# Reading a nanobody interface on a DUF2283 domain, mutant by mutant

A proline sits in a loop just ahead of an exposed strand on this target, a bacterial DUF2283 domain-containing protein, and the starting nanobody was modelled with several side chains gathered around it. Nothing here was measured: every structure and every effect on binding was computed.

Target sequence: MYPENSKTNVVINYDKKNDILYVSFGPPRPSYSVAEIDDVFIMKDIVTQEYSGLKILDFLERLNDGSLRDLNLPFCFDFEELEREFKRNCNCNSNN

Starting nanobody: QVQLQESGGGLVQPGGSLRLSCIASGRTDSIYLMGWFRQVPGKERTFVSGIWWDEGIIYYVNSVKGRFTISRDRAKNTVYLQMNSLKPEDTAVYYCAASQDEYYFDYWGQGTQVTVSS

Numbering runs sequentially along each chain, with no antibody scheme. In the starting model, the nanobody's CDR1 and CDR2 met that proline, P30, while framework residues F37 and F47 rested against target Y32 and I46, respectively. CDR3 formed backbone hydrogen bonds with target S31. Each mutant was built from and compared with the best design so far, called the reference. Replacements always refer to the nanobody.

## 1. L33F+Y103E

L33 in CDR1 touched target P30. Y103 in CDR3 lay along target P28, R29 and P30, its backbone bonded to S31. Our calculations indicated that this pair strongly disfavored complex formation. No reliable binding mode emerged, so neither replacement could be singled out.

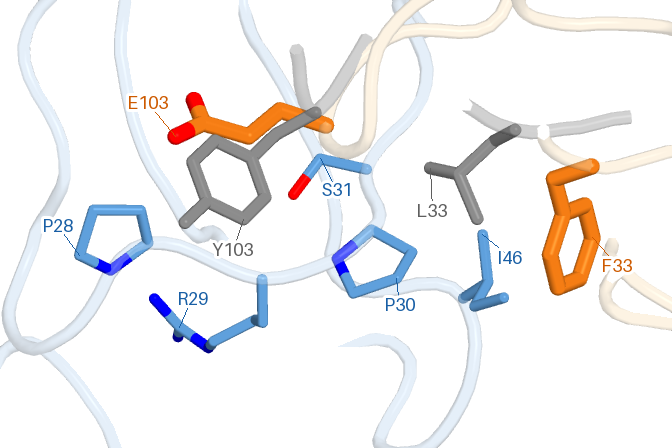
L33F+Y103E near target P28, R29, P30, S31 and I46, with old side chains gray, new ones orange and target residues blue. Here and below, any dashes link polar atoms that lie close in one sampled model; the discussion ignores those that don't recur across predictions.

## 2. L33R+W52G

L33 and CDR2's W52 both leaned on target P30. In our computational screen, the mutant was predicted to weaken binding. R33 still reached P30, but G52 made no lasting contact. Nanobody Y59 lost target V47, while framework R45 gained a backbone hydrogen bond to target Y32. Aromatic rings stack well on proline, so losing the tryptophan plausibly contributed.

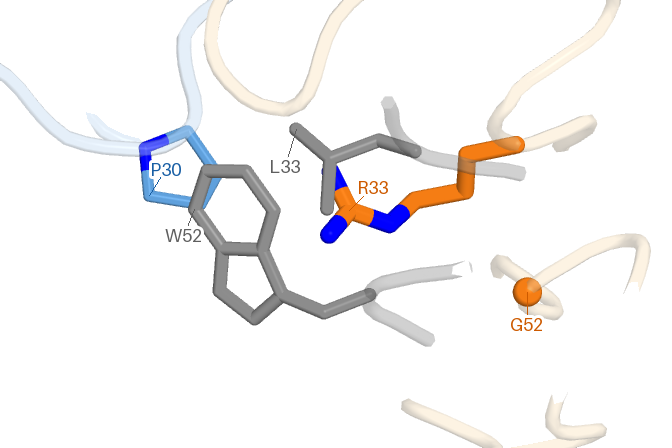
L33R+W52G beside target P30.

## 3. D29S+Y104F

D29 in CDR1 had no persistent target contact, while Y104 in CDR3 sat among target Y22, S31 and M43. What this pair did to predicted binding was strengthen it, and the mutant became the reference. F104 kept those neighbors and added target K55, and nanobody E102 gained target N13. S29 stayed out of contact. This largely nonpolar patch may prefer a ring without a hydroxyl, though the replacements were not separated.

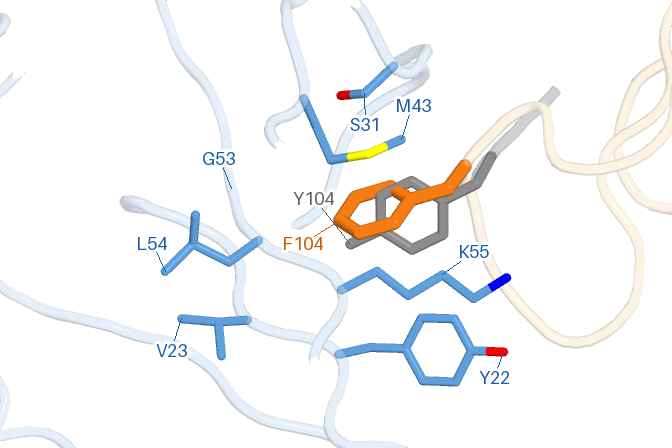
Y104F among target Y22, S31, M43, G53 and K55.

## 4. Y103W

In the new reference, Y103 touched target P28 and R29 and kept its backbone bond to S31. The calculations indicated that tryptophan disfavored the complex. W103 retained all of this and also reached target Y22 and S24, but nanobody D106 lost its close packing with target K55. The bulkier ring may have nudged CDR3 out of place despite touching more of the target.

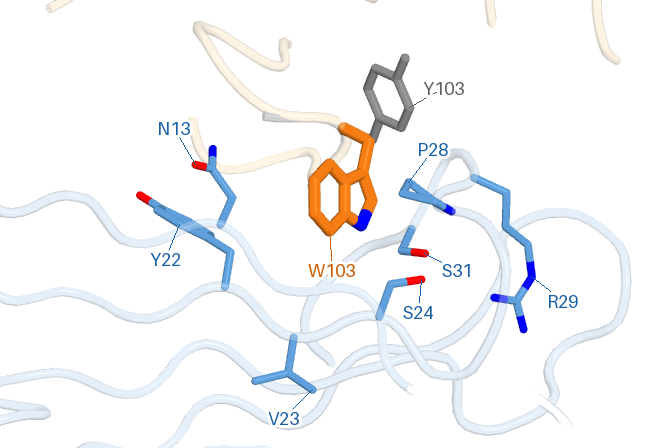
Y103W with target Y22, S24, P28, R29 and S31.

## 5. Y103R

Y103 again started against target P28 and R29. Arginine was predicted to weaken binding greatly, and the model found no convincing pose. A positive charge beside target R29 could have been unfavorable, but there were no contacts to confirm this.

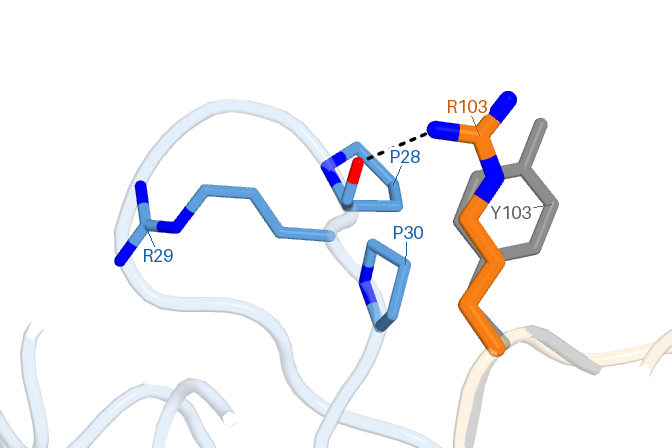
Y103R near target P28, R29 and P30.

## 6. Y103D+F104I

Y103 covered the target's P28 and R29, and F104 met Y22, S31, M43 and K55. The computed effect was weaker binding. D103 shifted to R29 and P30, keeping the backbone bond, while I104 held only Y22 and M43. Nanobody E102 and D106 also lost packing. Removing both rings probably left too little surface against the target.

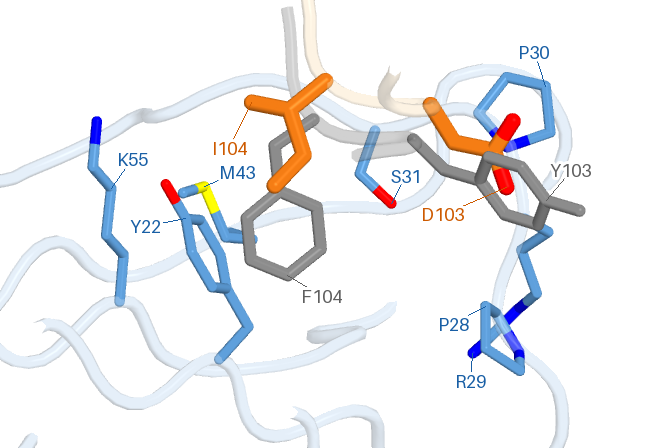
Y103D+F104I with target Y22, P28, R29, P30, S31, M43 and K55.

## 7. Y103K+D106E

Y103 lay against target P28 and R29, while D106 in CDR3 formed a salt bridge with target K55. Our calculations indicated that this pair disfavored complex formation. Yet K103 kept tyrosine's contacts and added a hydrogen bond to the P28 backbone, and E106 kept the bridge while bonding to target Y22. The contacts did not explain the decline.

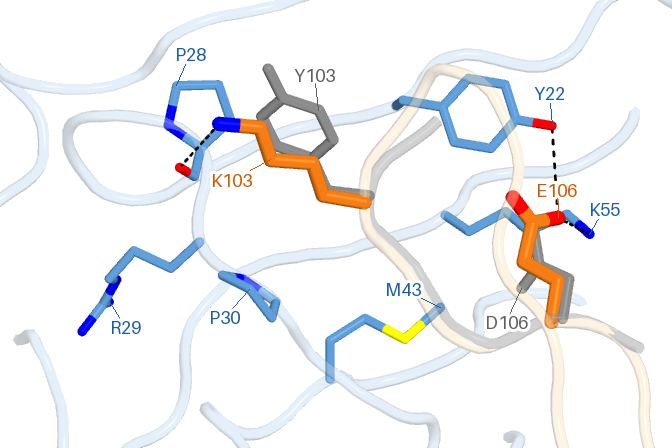
Y103K+D106E with target Y22, P28, R29 and K55.

## 8. E102V

E102 in CDR3 touched target N13 and Y22 and hydrogen-bonded to N13. In the screen, valine was predicted to strengthen binding, and this mutant became the reference, retaining D29S+Y104F. V102 contacted the same residues without the hydrogen bond. A compact nonpolar group probably suited the Y22 ring better than a carboxylate, which is costly to strip of water.

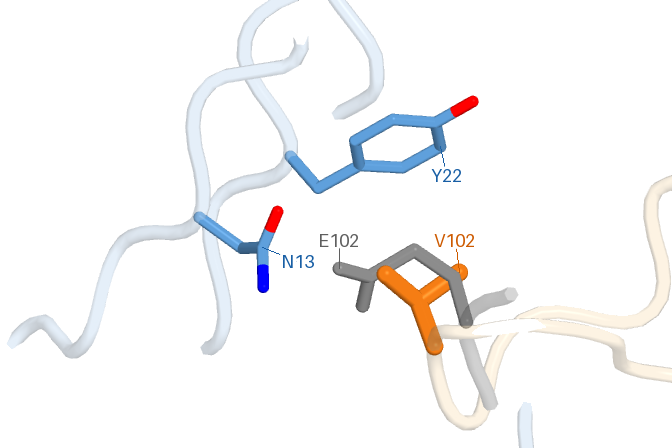
E102V beside target N13 and Y22.

## 9. W52G+F104Y

W52 rested on target P30, and F104 now touched target G53 as well as Y22, S31, M43 and K55. Together the replacements sharply weakened predicted binding. G52 lost P30, although nanobody Y59 picked it up. Y104 hydrogen-bonded to the backbone of target V23 but lost G53. That bond apparently could not offset the missing tryptophan, the altered fit at 104, or both.

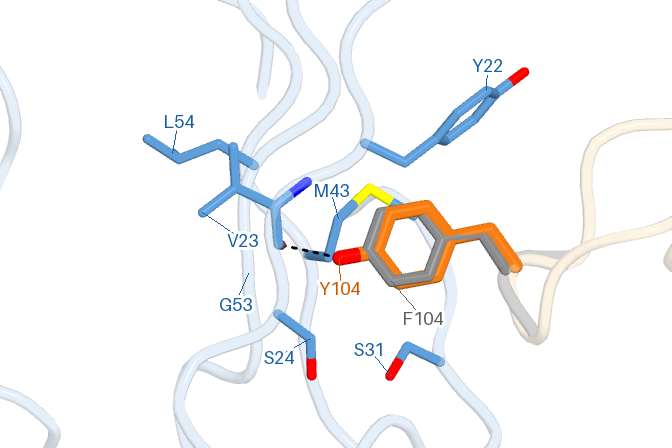
F104Y with target Y22, V23, S31, M43 and G53.

## 10. F105W+D106L

F105 in CDR3 lay against target Y32 and I46, its backbone bonded to S31. D106 paired with target K55 and hydrogen-bonded to Y22. The calculations strongly disfavored this mutant's complex, and no dependable pose was found. Leucine could make neither of aspartate's polar bonds, and tryptophan may have been too large.

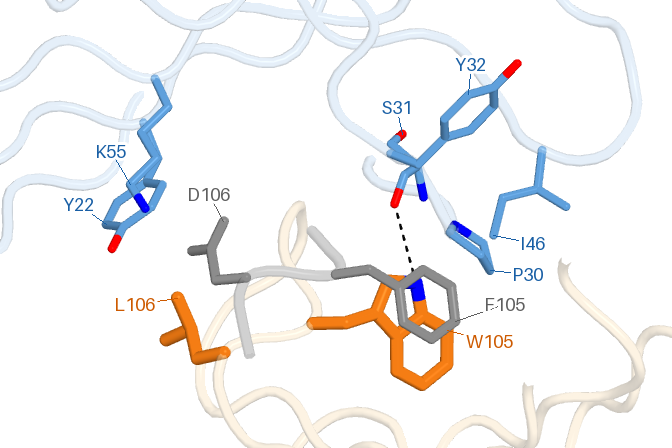
F105W+D106L near target Y22, S31, Y32, I46 and K55.

## 11. Y59F+Y103I

Y59 in CDR2 touched target I46 and V47, and Y103 touched P28 and R29. The screen predicted weaker binding. F59 kept only V47. I103 reached P28, R29 and P30 but lost the backbone bond to S31, and nanobody V102 lost N13. The branched side chain may have disturbed the backbone pairing, though Y59F could share the cost.

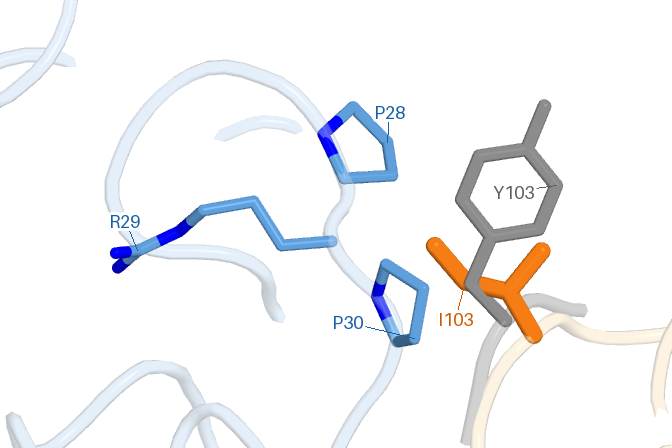
Y103I along target P28, R29 and P30.

## 12. F105S+D106E

F105 contacted target Y32 and I46, and D106 held K55 and Y22. What these replacements did to modelled binding was weaken it severely, leaving no trustworthy pose. Glutamate had preserved the salt bridge in mutant 7, making loss of the phenyl ring the likelier cause.

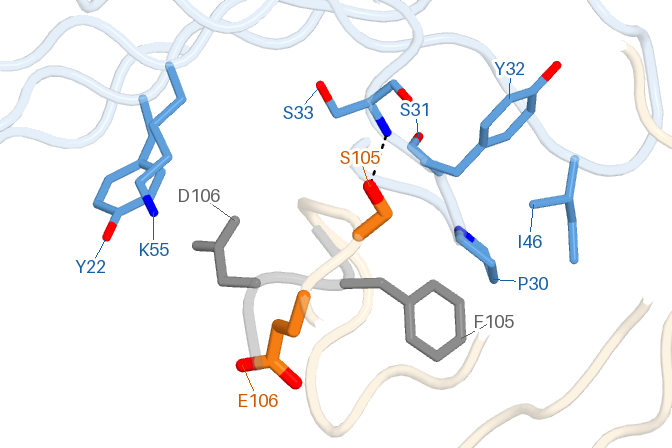
F105S+D106E near target Y22, S31, Y32, I46 and K55.

## 13. W52V+F104A

W52 sat against target P30, while F104 filled the patch around Y22 and M43. Our calculations indicated that the pair strongly disfavored complex formation. V52 made no stable contact, and A104 only grazed S31 and M43. Nanobody Y59 gained P30, but that was presumably poor compensation for losing both aromatic side chains.

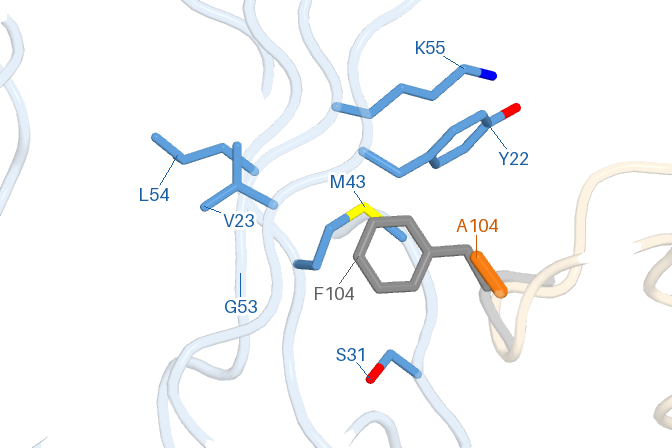
F104A among target Y22, S31, M43, G53 and K55.

## 14. Y103W+F105L

Y103 touched target P28 and R29, and F105 touched Y32 and I46. This mutant was predicted to bind much more weakly. W103 spread onto target N13, Y22 and S24, while L105 kept only its backbone bond. Nanobody Y59 lost I46, and D106 lost its bond to Y22. Tryptophan alone had been unfavorable, and leucine's failure to reach Y32 and I46 probably added to the cost.

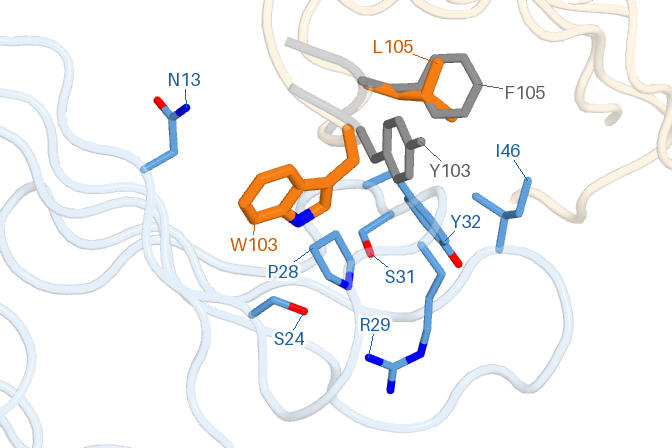
Y103W+F105L with target N13, S24, P28, R29, S31, Y32 and I46.

## 15. L33E+Y103F

L33 contacted target P30, and Y103 the preceding P28 and R29. The computed result was a large loss of binding, with no credible pose. A charge against proline seemed the harsher change, but losing tyrosine's hydroxyl was not tested separately.

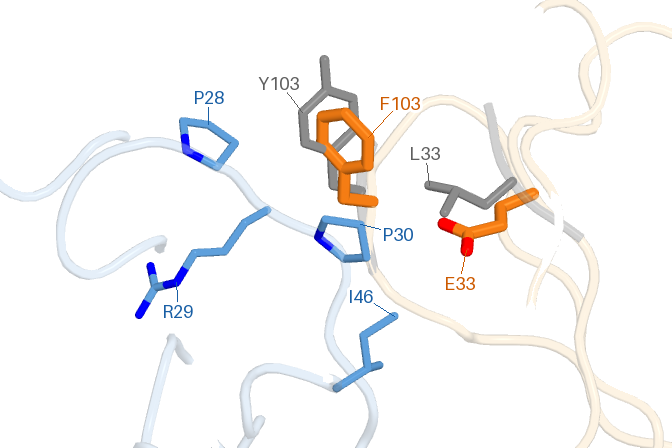
L33E+Y103F near target P28, R29, P30 and I46.

## 16. Y103H

Y103 lay along target P28 and R29, with its backbone bonded to S31. The calculations indicated that histidine was roughly neutral toward complex formation, so the reference stayed. H103 kept P28 and the backbone bond but lost R29, while nanobody Y59 gained P30. A modest, flat, polar ring was apparently sufficient here.

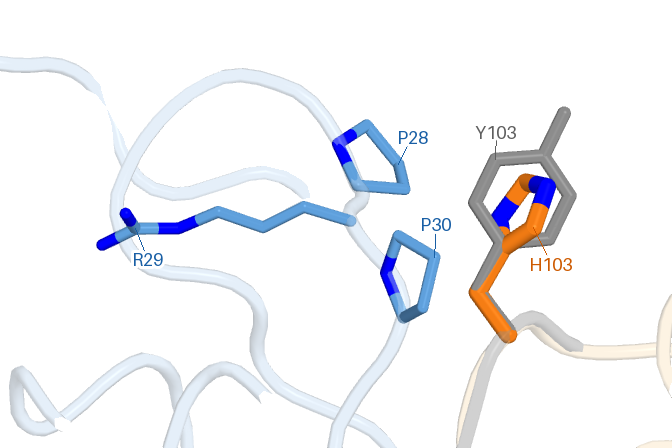
Y103H beside target P28, R29 and P30.

## 17. V102D+F104Y

V102 touched target N13 and Y22, and F104 touched Y22, S31, M43, G53 and K55. The screen predicted much weaker binding. D102 merely brushed Y22, and Y104 lost G53 and K55. Restoring an acid and a hydroxyl had this combined cost, consistent with a patch that prefers nonpolar partners.

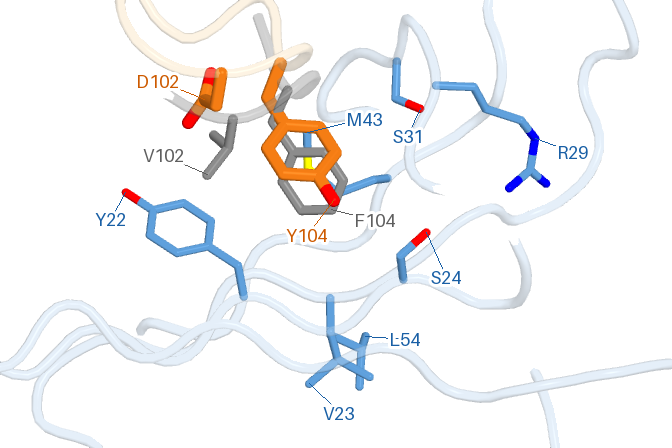
V102D+F104Y with target Y22, V23, S31 and M43.

## What this target wants from a binder

The best design was mutant 8, carrying D29S+E102V+Y104F. It was predicted to bind far better than the start, with moderate confidence in the modelled interface.

Final nanobody: QVQLQESGGGLVQPGGSLRLSCIASGRTSSIYLMGWFRQVPGKERTFVSGIWWDEGIIYYVNSVKGRFTISRDRAKNTVYLQMNSLKPEDTAVYYCAASQDVYFFDYWGQGTQVTVSS

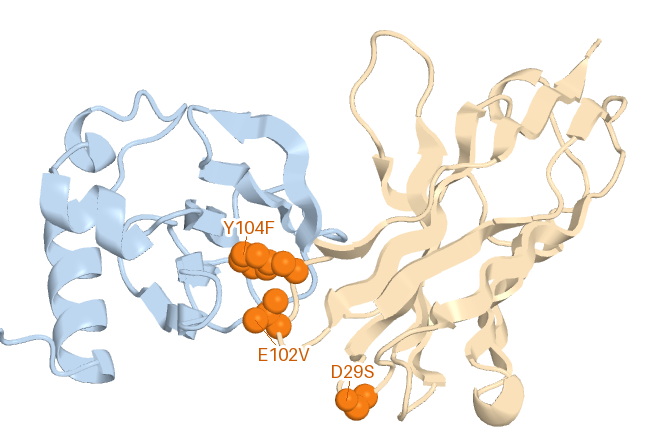
The whole final complex, with the target pale blue, the nanobody pale orange and side chains that differ from the start as orange spheres.

The predictions favored a CDR3 whose backbone paired with target S31 through positions 103 and 105. Around that pairing, they favored valine at 102 against target N13 and Y22, tyrosine or histidine at 103 against P28, and phenylalanine at 104 by Y22 and M43. They also favored keeping phenylalanine at 105 against Y32 and I46, and aspartate at 106 facing K55. Outside CDR3, the best design retained L33 and W52 around target P30 and Y59 against I46 and V47, plus the untested framework residues F37 and F47.

The predictions argued against acids at 102, tryptophan or charge at 103, and shrinking the rings at 52, 104 or 105. Only E102V and the tryptophan, arginine and histidine at 103 were tested alone, so the other preferences were less certain. Extra contacts or hydrogen bonds did not by themselves mean stronger predicted binding.